The target was the c-di-GMP-binding flagellar brake protein YcgR from Thermoclostridium caenicola.

Target sequence: MLKTKLTLGTKLELELYDANGNKMVPTLISQFEAVLPDDSMEILSPLLEGRIFPVRRGTRMVVIYQKDGEVYKFASEAIERKLEGNIHYLRIRPLTEEEKIQRRYFFRFSCVRDVEYRLFADGDTQEEERGVFRKGVTKDISGGGICFWADVKPEIGWQVEGILRLNRDIPFIGRVVRVIDIREGGRYNYEIGVEYTDITNMNRERVISFIYEEQRKLLKRGWTK

Starting binder sequence: MTDRERKEARVRELLAPIQAEIAADPGANPEAAQRRLDEVFGSLSDEEQEIMQIVWAAFLQSQ

Computed backbone of the complex, before any changes:
């Protein structure tokens, strides 16, 4: 089993899965504490939104961590919760060897660009069920998704069909992962976070290249920022 | 009412007082809130604990 690549205090991300292999809750945060004599591991009880999140014995989890600039993952199973002193711990059993993963960091770049979009519930695949395109503006963009302002409120999990208006038009399909109601309104009432689910590799690279060139323009003007 | 629905209703009933206290004063006595949460969680069956994980996550995200 996995040994010694983790050091005391290594930050952990935990993805919890149900029996069907679906992610159950948002990614939790934890910290590595020890490998125990039976090769199980002790970690701090996971947090969600700054609070200890109870993890059921038997829950399958993917543990993700970084070391020396690389990202690793392994599967695990929750064994027991315990309290020692005033510190809450979770004991887990690794189920697989660690696997180095290539994780592209998608830098989020603040920019205001036109975006055309339409929103529809997951499962509405017919063209006529998707409604009409509307206009919004971005708050930020990345190779992994966008955040934009809109005057229509979706539900988390809805799909977005969009056209991001950069130096060329970038069509994409995405999924709504965050909705914020902007109560002290301007033109738009909602801030919508979207993760791409269908964007061609060419168009993803076009977004990344656009961000790179805009950053370079800012750096060339950096003394005046 | 299905067995799943009955279990979910029980979980929501048990969590409601804790949720109400946190919503009213998020920073008040976090250790006591945690102990109550742990007691509820430990009293539940496996399926009820799974339900609680989902219900509790939704609550925390709404704060």

Every structure and binding effect here was computed, and none should be taken as an experimental finding.

## Mutant 1: A57I

We began with A57I, in the binder's third helix, where Ala57 rested against the target's Val25 and Phe53. Relative to the starting design, the substitution seemed to strongly disfavor complex formation in the prediction. The binder changed pose, with Ile57 meeting target Ser30, Leu44 and Leu47. The original niche was probably too shallow for isoleucine.

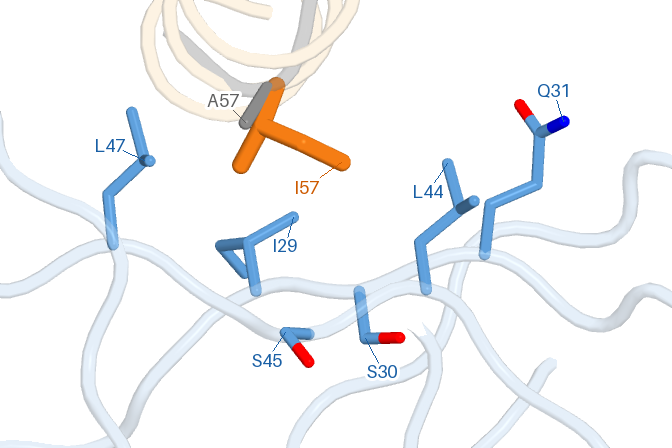
A57I near target Ser30, Leu44 and Leu47, with the old binder laid onto the new pose (old side chain gray, new one orange, target residues blue). In every panel, a dashed line is a polar contact in that particular model; the text goes by what most predictions agree on, which may be fewer bonds.

## Mutant 2: F41W

F41W enlarged a ring in the second helix that lay against target Pro54, Val55, Arg56 and Arg81. This mutant was predicted to bind about as well as the working design, still the starting sequence, which stayed. Yet the pose differed: Trp41 touched target Phe106, Phe107 and Arg108 and hydrogen-bonded to the Phe106 backbone. The tie therefore did not show that tryptophan fitted the original site.

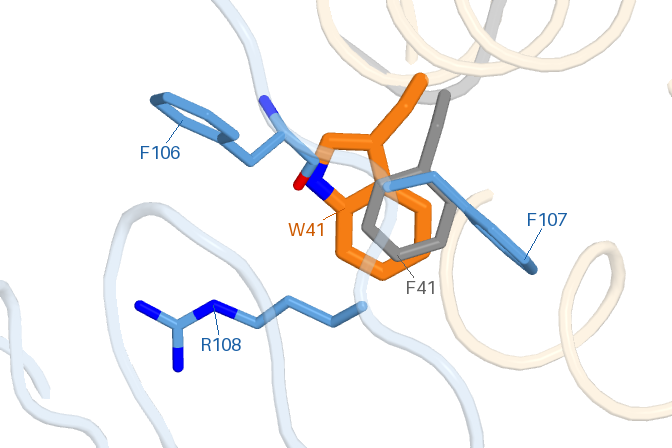
F41W with target Phe106, Phe107 and Arg108, the old binder laid onto the new pose.

## Mutant 3: I22Y/A57M

I22Y/A57M changed Ile22, which touched target Arg51 from the first helix, and Ala57, beside target Val25 and Phe53. Our model estimated that the pair sharply diminished binding. No reliable pose emerged. Crowding at position 57 was plausible, but neither substitution was tested alone.

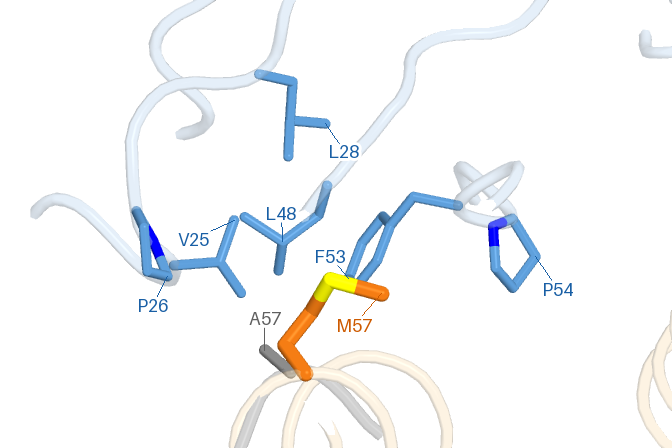
A57M near target Val25, Pro26 and Phe53, the mutant laid onto the earlier pose.

## Mutant 4: D38Q/L60R

In D38Q/L60R, the second helix gave up Asp38, a salt-bridge partner of target Arg81, and the third gave up Leu60, which contacted target Leu48, Glu49 and Arg51. The prediction classed this mutant as strongly affinity-reducing. The binder could not be placed with confidence. Losing the charge pair, putting a positive charge beside Arg51, or both could have been responsible.

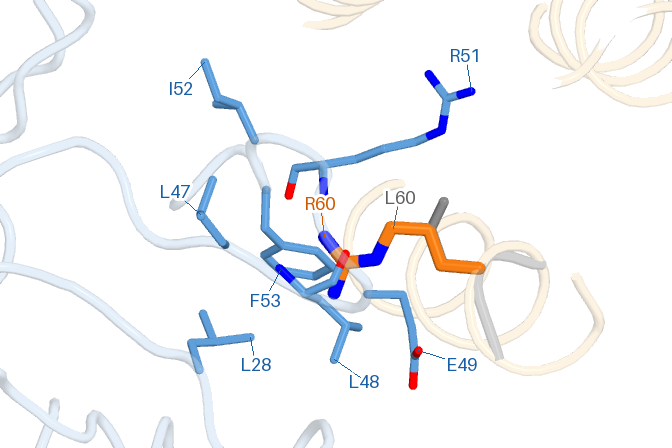
L60R near target Leu48, Glu49 and Arg51, the mutant laid onto the earlier pose.

## Mutant 5: L60F

L60F put an aromatic ring where leucine met target Leu48, Glu49 and Arg51. This binder was a much weaker predicted hit than the working design. Phe60 kept Glu49 and Arg51 but lost Leu48, and the binder's Glu50 came away from target Met24. Greasiness alone was apparently insufficient, and leucine's branched shape likely mattered.

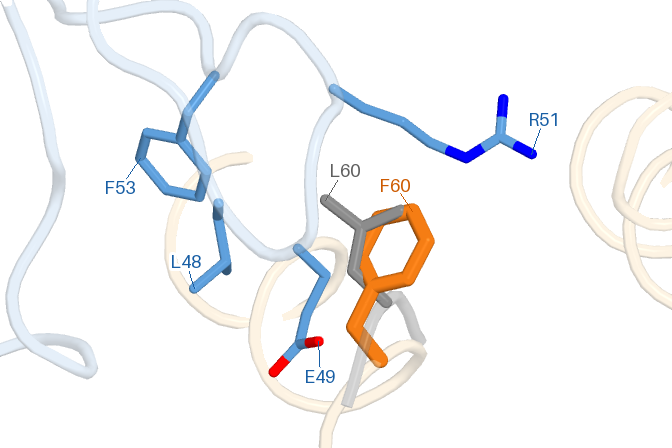
L60F with target Leu48, Glu49, Arg51 and Phe53.

## Mutant 6: Q53M

Q53M replaced a third-helix glutamine that touched target Phe53 and hydrogen-bonded to the backbone of target Arg56. Relative to the working design, it seemed to favor complex formation in the model, and it was carried forward. Met53 gave up the hydrogen bond but nestled among target Met24, Phe53, Val55 and Arg56. A flexible, nonpolar chain presumably suited this largely hydrophobic patch better than an amide.

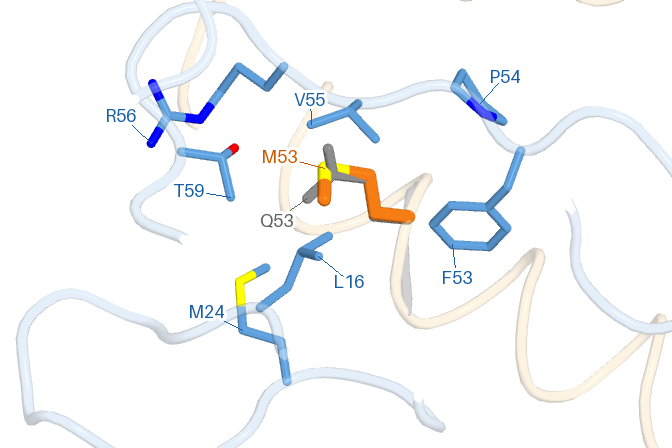
Q53M with target Met24, Phe53, Val55 and Arg56.

## Mutant 7: F41N

With Met53 in place, F41N swapped the ring lying on target Pro54, Val55, Arg56 and Arg81 for a small amide. The mutant was expected to bind far less avidly than the working design. Its placement was uncertain. Asparagine probably could not cover the proline, valine and arginine stems as phenylalanine had.

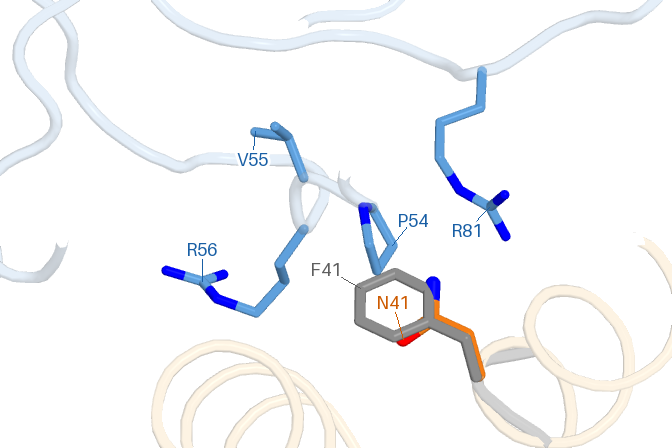
F41N near target Pro54, Val55, Arg56 and Arg81, the mutant laid onto the earlier pose.

## Mutant 8: D46K

D46K reversed the charge of a third-helix aspartate that only grazed target Arg56. The model estimated a steep loss of binding and found no convincing pose. So slight a contact hardly explained that, though repulsion between lysine and Arg56 could have acted without close packing.

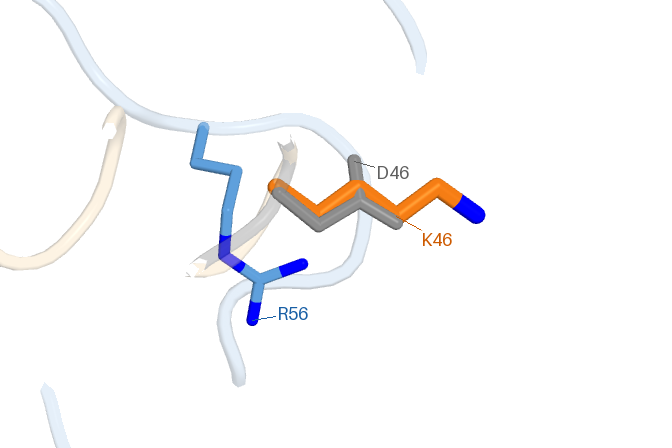
D46K near target Arg56, the mutant laid onto the earlier pose.

## Mutant 9: E31Q

E31Q neutralized a second-helix glutamate that had no consistent contact with the target. The predicted classification was affinity-neutral, and the working design was unchanged. Gln31 found no lasting partner either, suggesting that this charge contributed little.

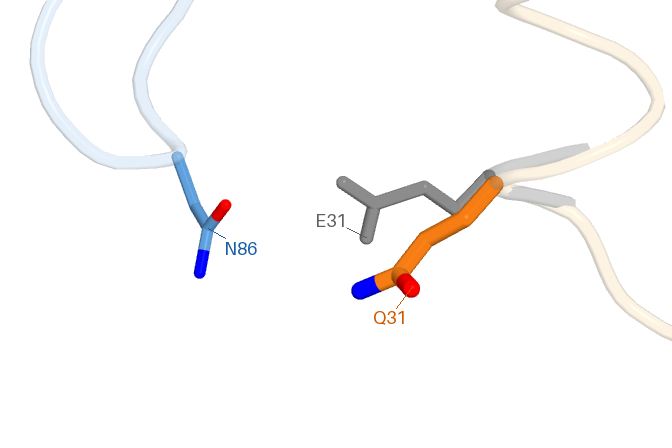
E31Q with target Asn86.

## Mutant 10: I54F/Q61D

I54F/Q61D altered two third-helix residues: Ile54, which brushed target Met24 and Val25, and Gln61, which rested on target Pro26. The model made this a far weaker hit than the working design, with no dependable pose. The ring may have crowded the target loop, or the shorter, charged aspartate may have suited the proline poorly. The two effects could not be separated.

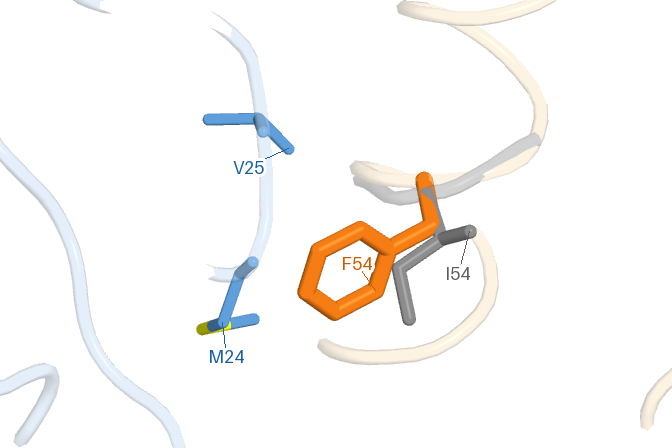
I54F near target Met24 and Val25, the mutant laid onto the earlier pose.

## Mutant 11: A57V

A57V added two methyl groups to the alanine facing target Val25 and Phe53. Against the working design, it was predicted to disfavor complex formation. Val57 kept both partners and added target Pro26 and Leu48, but binder Leu37 lost target Pro54, and binder Gln61 lost target Pro26. As with isoleucine, extra bulk seemed to disturb how the helices sat, so local gains came at a cost elsewhere.

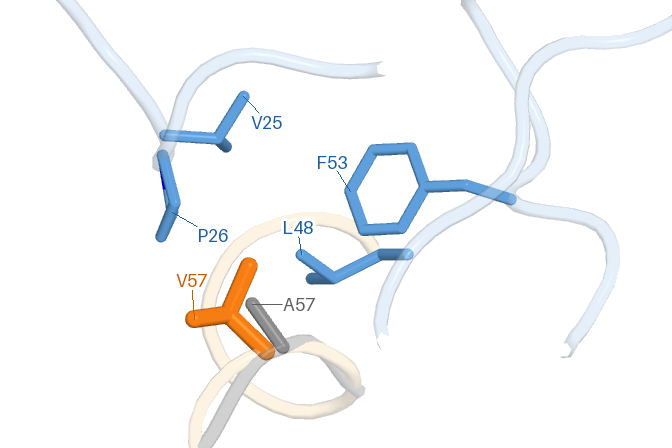
A57V with target Val25, Pro26, Leu48 and Phe53, the old binder laid onto the new pose.

## Mutant 12: N29Q/W56Y

N29Q/W56Y lengthened Asn29, a loop residue with no steady target partner, and trimmed Trp56, which met target Phe53 from the third helix. The mutant was predicted to bind more avidly than the working design, and both substitutions were kept.

Gln29 hydrogen-bonded to the backbones of target Gly50 and Leu218, touched Arg51 and Gly222, and made a backbone-to-backbone hydrogen bond with Trp223. Tyr56 held target Phe53 and added Pro54, although binder Leu37 lost that proline. The longer amide may have bridged a target loop and helix while the smaller ring settled more snugly, but neither could be credited alone.

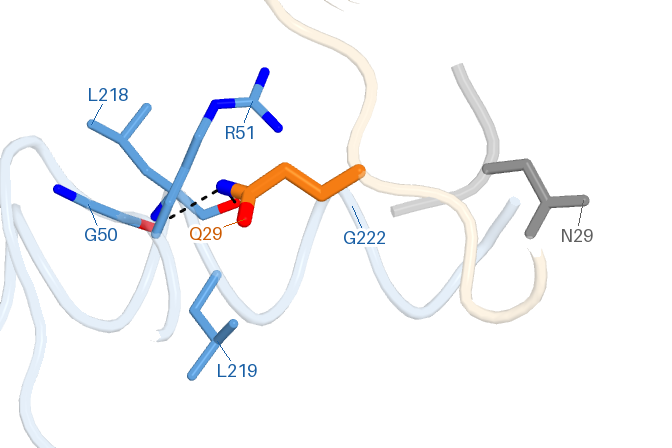
N29Q with target Gly50, Arg51, Leu218 and Gly222, the old binder laid onto the new pose.

## Mutant 13: E31D

E31D shortened Glu31, which now just skimmed target Asn86 and Trp223. Our model estimated essentially no change in binding, so glutamate stayed. Asp31 had no steady partner, and binder Gln29 lost its contacts with target Gly222 and Trp223. Those contacts, like position 31 itself, seemed to count for little.

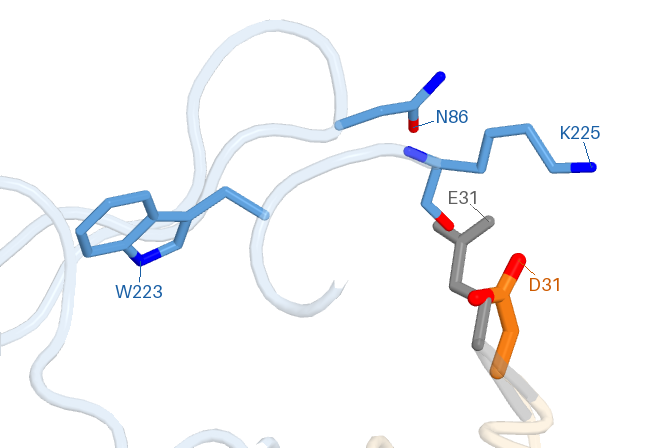
E31D with target Asn86, Trp223 and Lys225.

## Mutant 14: L60H

L60H offered a polar ring to leucine's partners, target Leu48, Glu49 and Arg51. It was classed as strongly affinity-reducing in the prediction. His60 kept Leu48 and Arg51 but lost Glu49. Binder Leu37 regained target Pro54, while binder Gln29 lost target Gly222 and Trp223. Like phenylalanine, this flat ring reached only part of the patch, again suggesting a preference for leucine's shape.

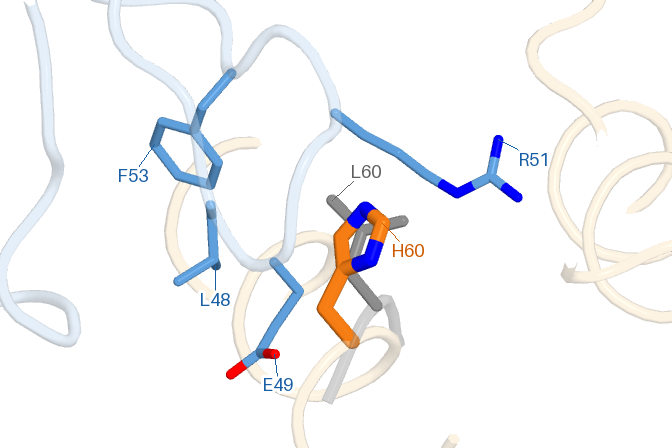
L60H with target Leu48, Glu49, Arg51 and Phe53.

## Mutant 15: D46S/Y56R

D46S/Y56R removed the acid at the edge of target Arg56 and replaced the tyrosine lying on target Phe53 and Pro54. This binder came out as a much weaker predicted hit than the working design. No trustworthy pose was found. Both substitutions made the binder more positive against an arginine-rich surface, and one also removed an aromatic ring, so the cause remained unresolved.

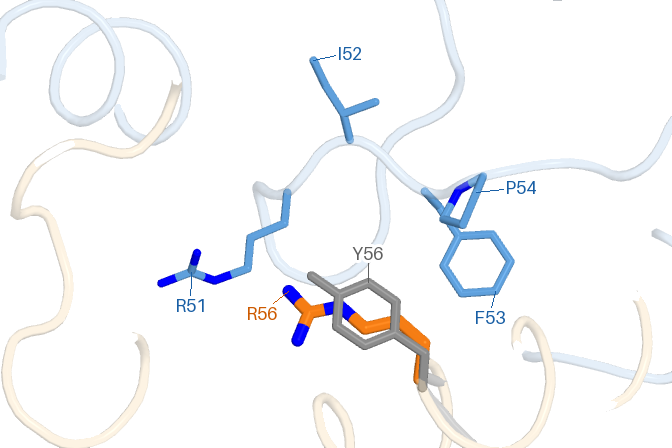
Y56R near target Arg51, Phe53 and Pro54, the mutant laid onto the earlier pose.

## Mutant 16: F41Y

F41Y added a hydroxyl to the ring seated on target Pro54, Val55, Arg56 and Arg81. In the model, it strongly disfavored complex formation relative to the working design. The binder shifted, bringing Tyr41 to target Phe106, Phe107 and Arg108, where tryptophan had also gone. The original site apparently accommodated neither larger ring. Tyrosine lacked tryptophan's backbone hydrogen bond, but the two were tested in different backgrounds, leaving their different outcomes unexplained.

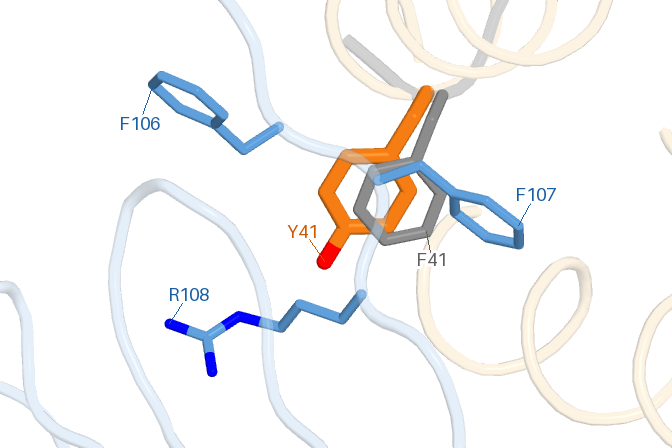
F41Y with target Phe106, Phe107 and Arg108, the old binder laid onto the new pose.

## Mutant 17: E50D

E50D shortened a third-helix glutamate that touched target Met24 and lay near the like charge of target Asp18. The mutant was expected to bind about as well as the working design, and was not adopted. Asp50 kept Met24 and formed a salt bridge with target Arg56, which binder Asp46 now also contacted, while binder Gln29 lost its backbone bond to target Trp223. The new charge pair was perhaps too exposed to add much.

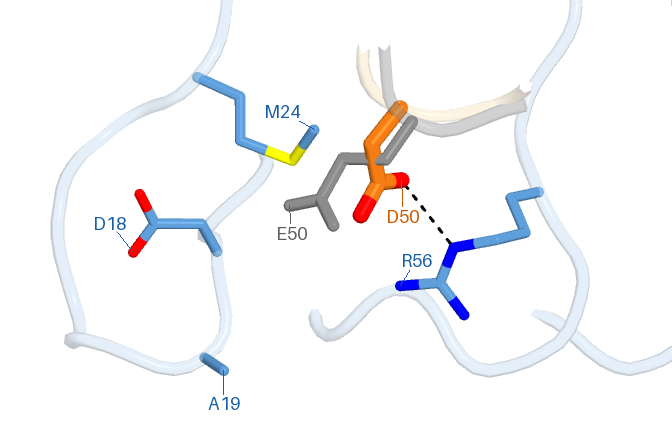
E50D with target Asp18, Met24 and Arg56.

## What the predictions favored

The best design carried N29Q/Q53M/W56Y. It was predicted to bind far better than the starting design, with a confidently modelled interface.

Final sequence: MTDRERKEARVRELLAPIQAEIAADPGAQPEAAQRRLDEVFGSLSDEEQEIMMIVYAAFLQSQ

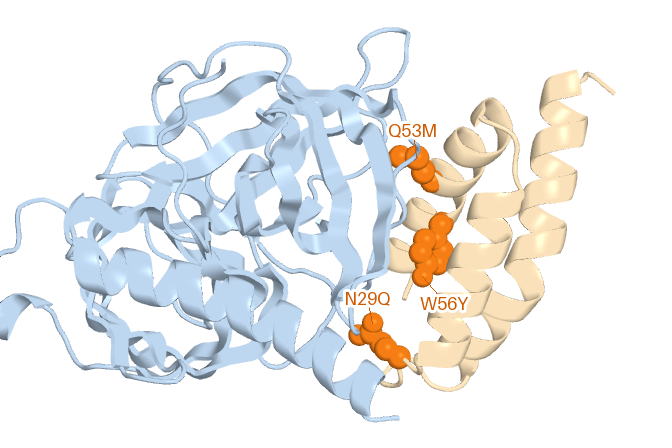
The final complex, with the target pale blue, the binder pale orange and the side chains that differ from the start as orange spheres.

The predictions favored closely fitted, nonpolar cover for the target loop from Leu48 to Arg56 and for nearby Met24 and Val25. On the binder, that meant phenylalanine at 41, methionine at 53, a small alanine at 57 and leucine at 60. Methionine was the only substitution to improve predicted binding on its own. Glutamine at 29, reaching target backbone, and tyrosine at 56, over target Phe53 and Pro54, were favored as a pair.

Around that core, the best design kept binder Asp38 paired with target Arg81 and binder Asp46 near target Arg56, though the salt bridge was never tested alone. Position 31 tolerated glutamine or aspartate, and position 50 tolerated aspartate.

The predictions argued against extra bulk at 57, rings at 60, and added positive charge near the target's arginines. They also argued for leaving Phe41 in place, since every replacement moved the binder or left its pose uncertain.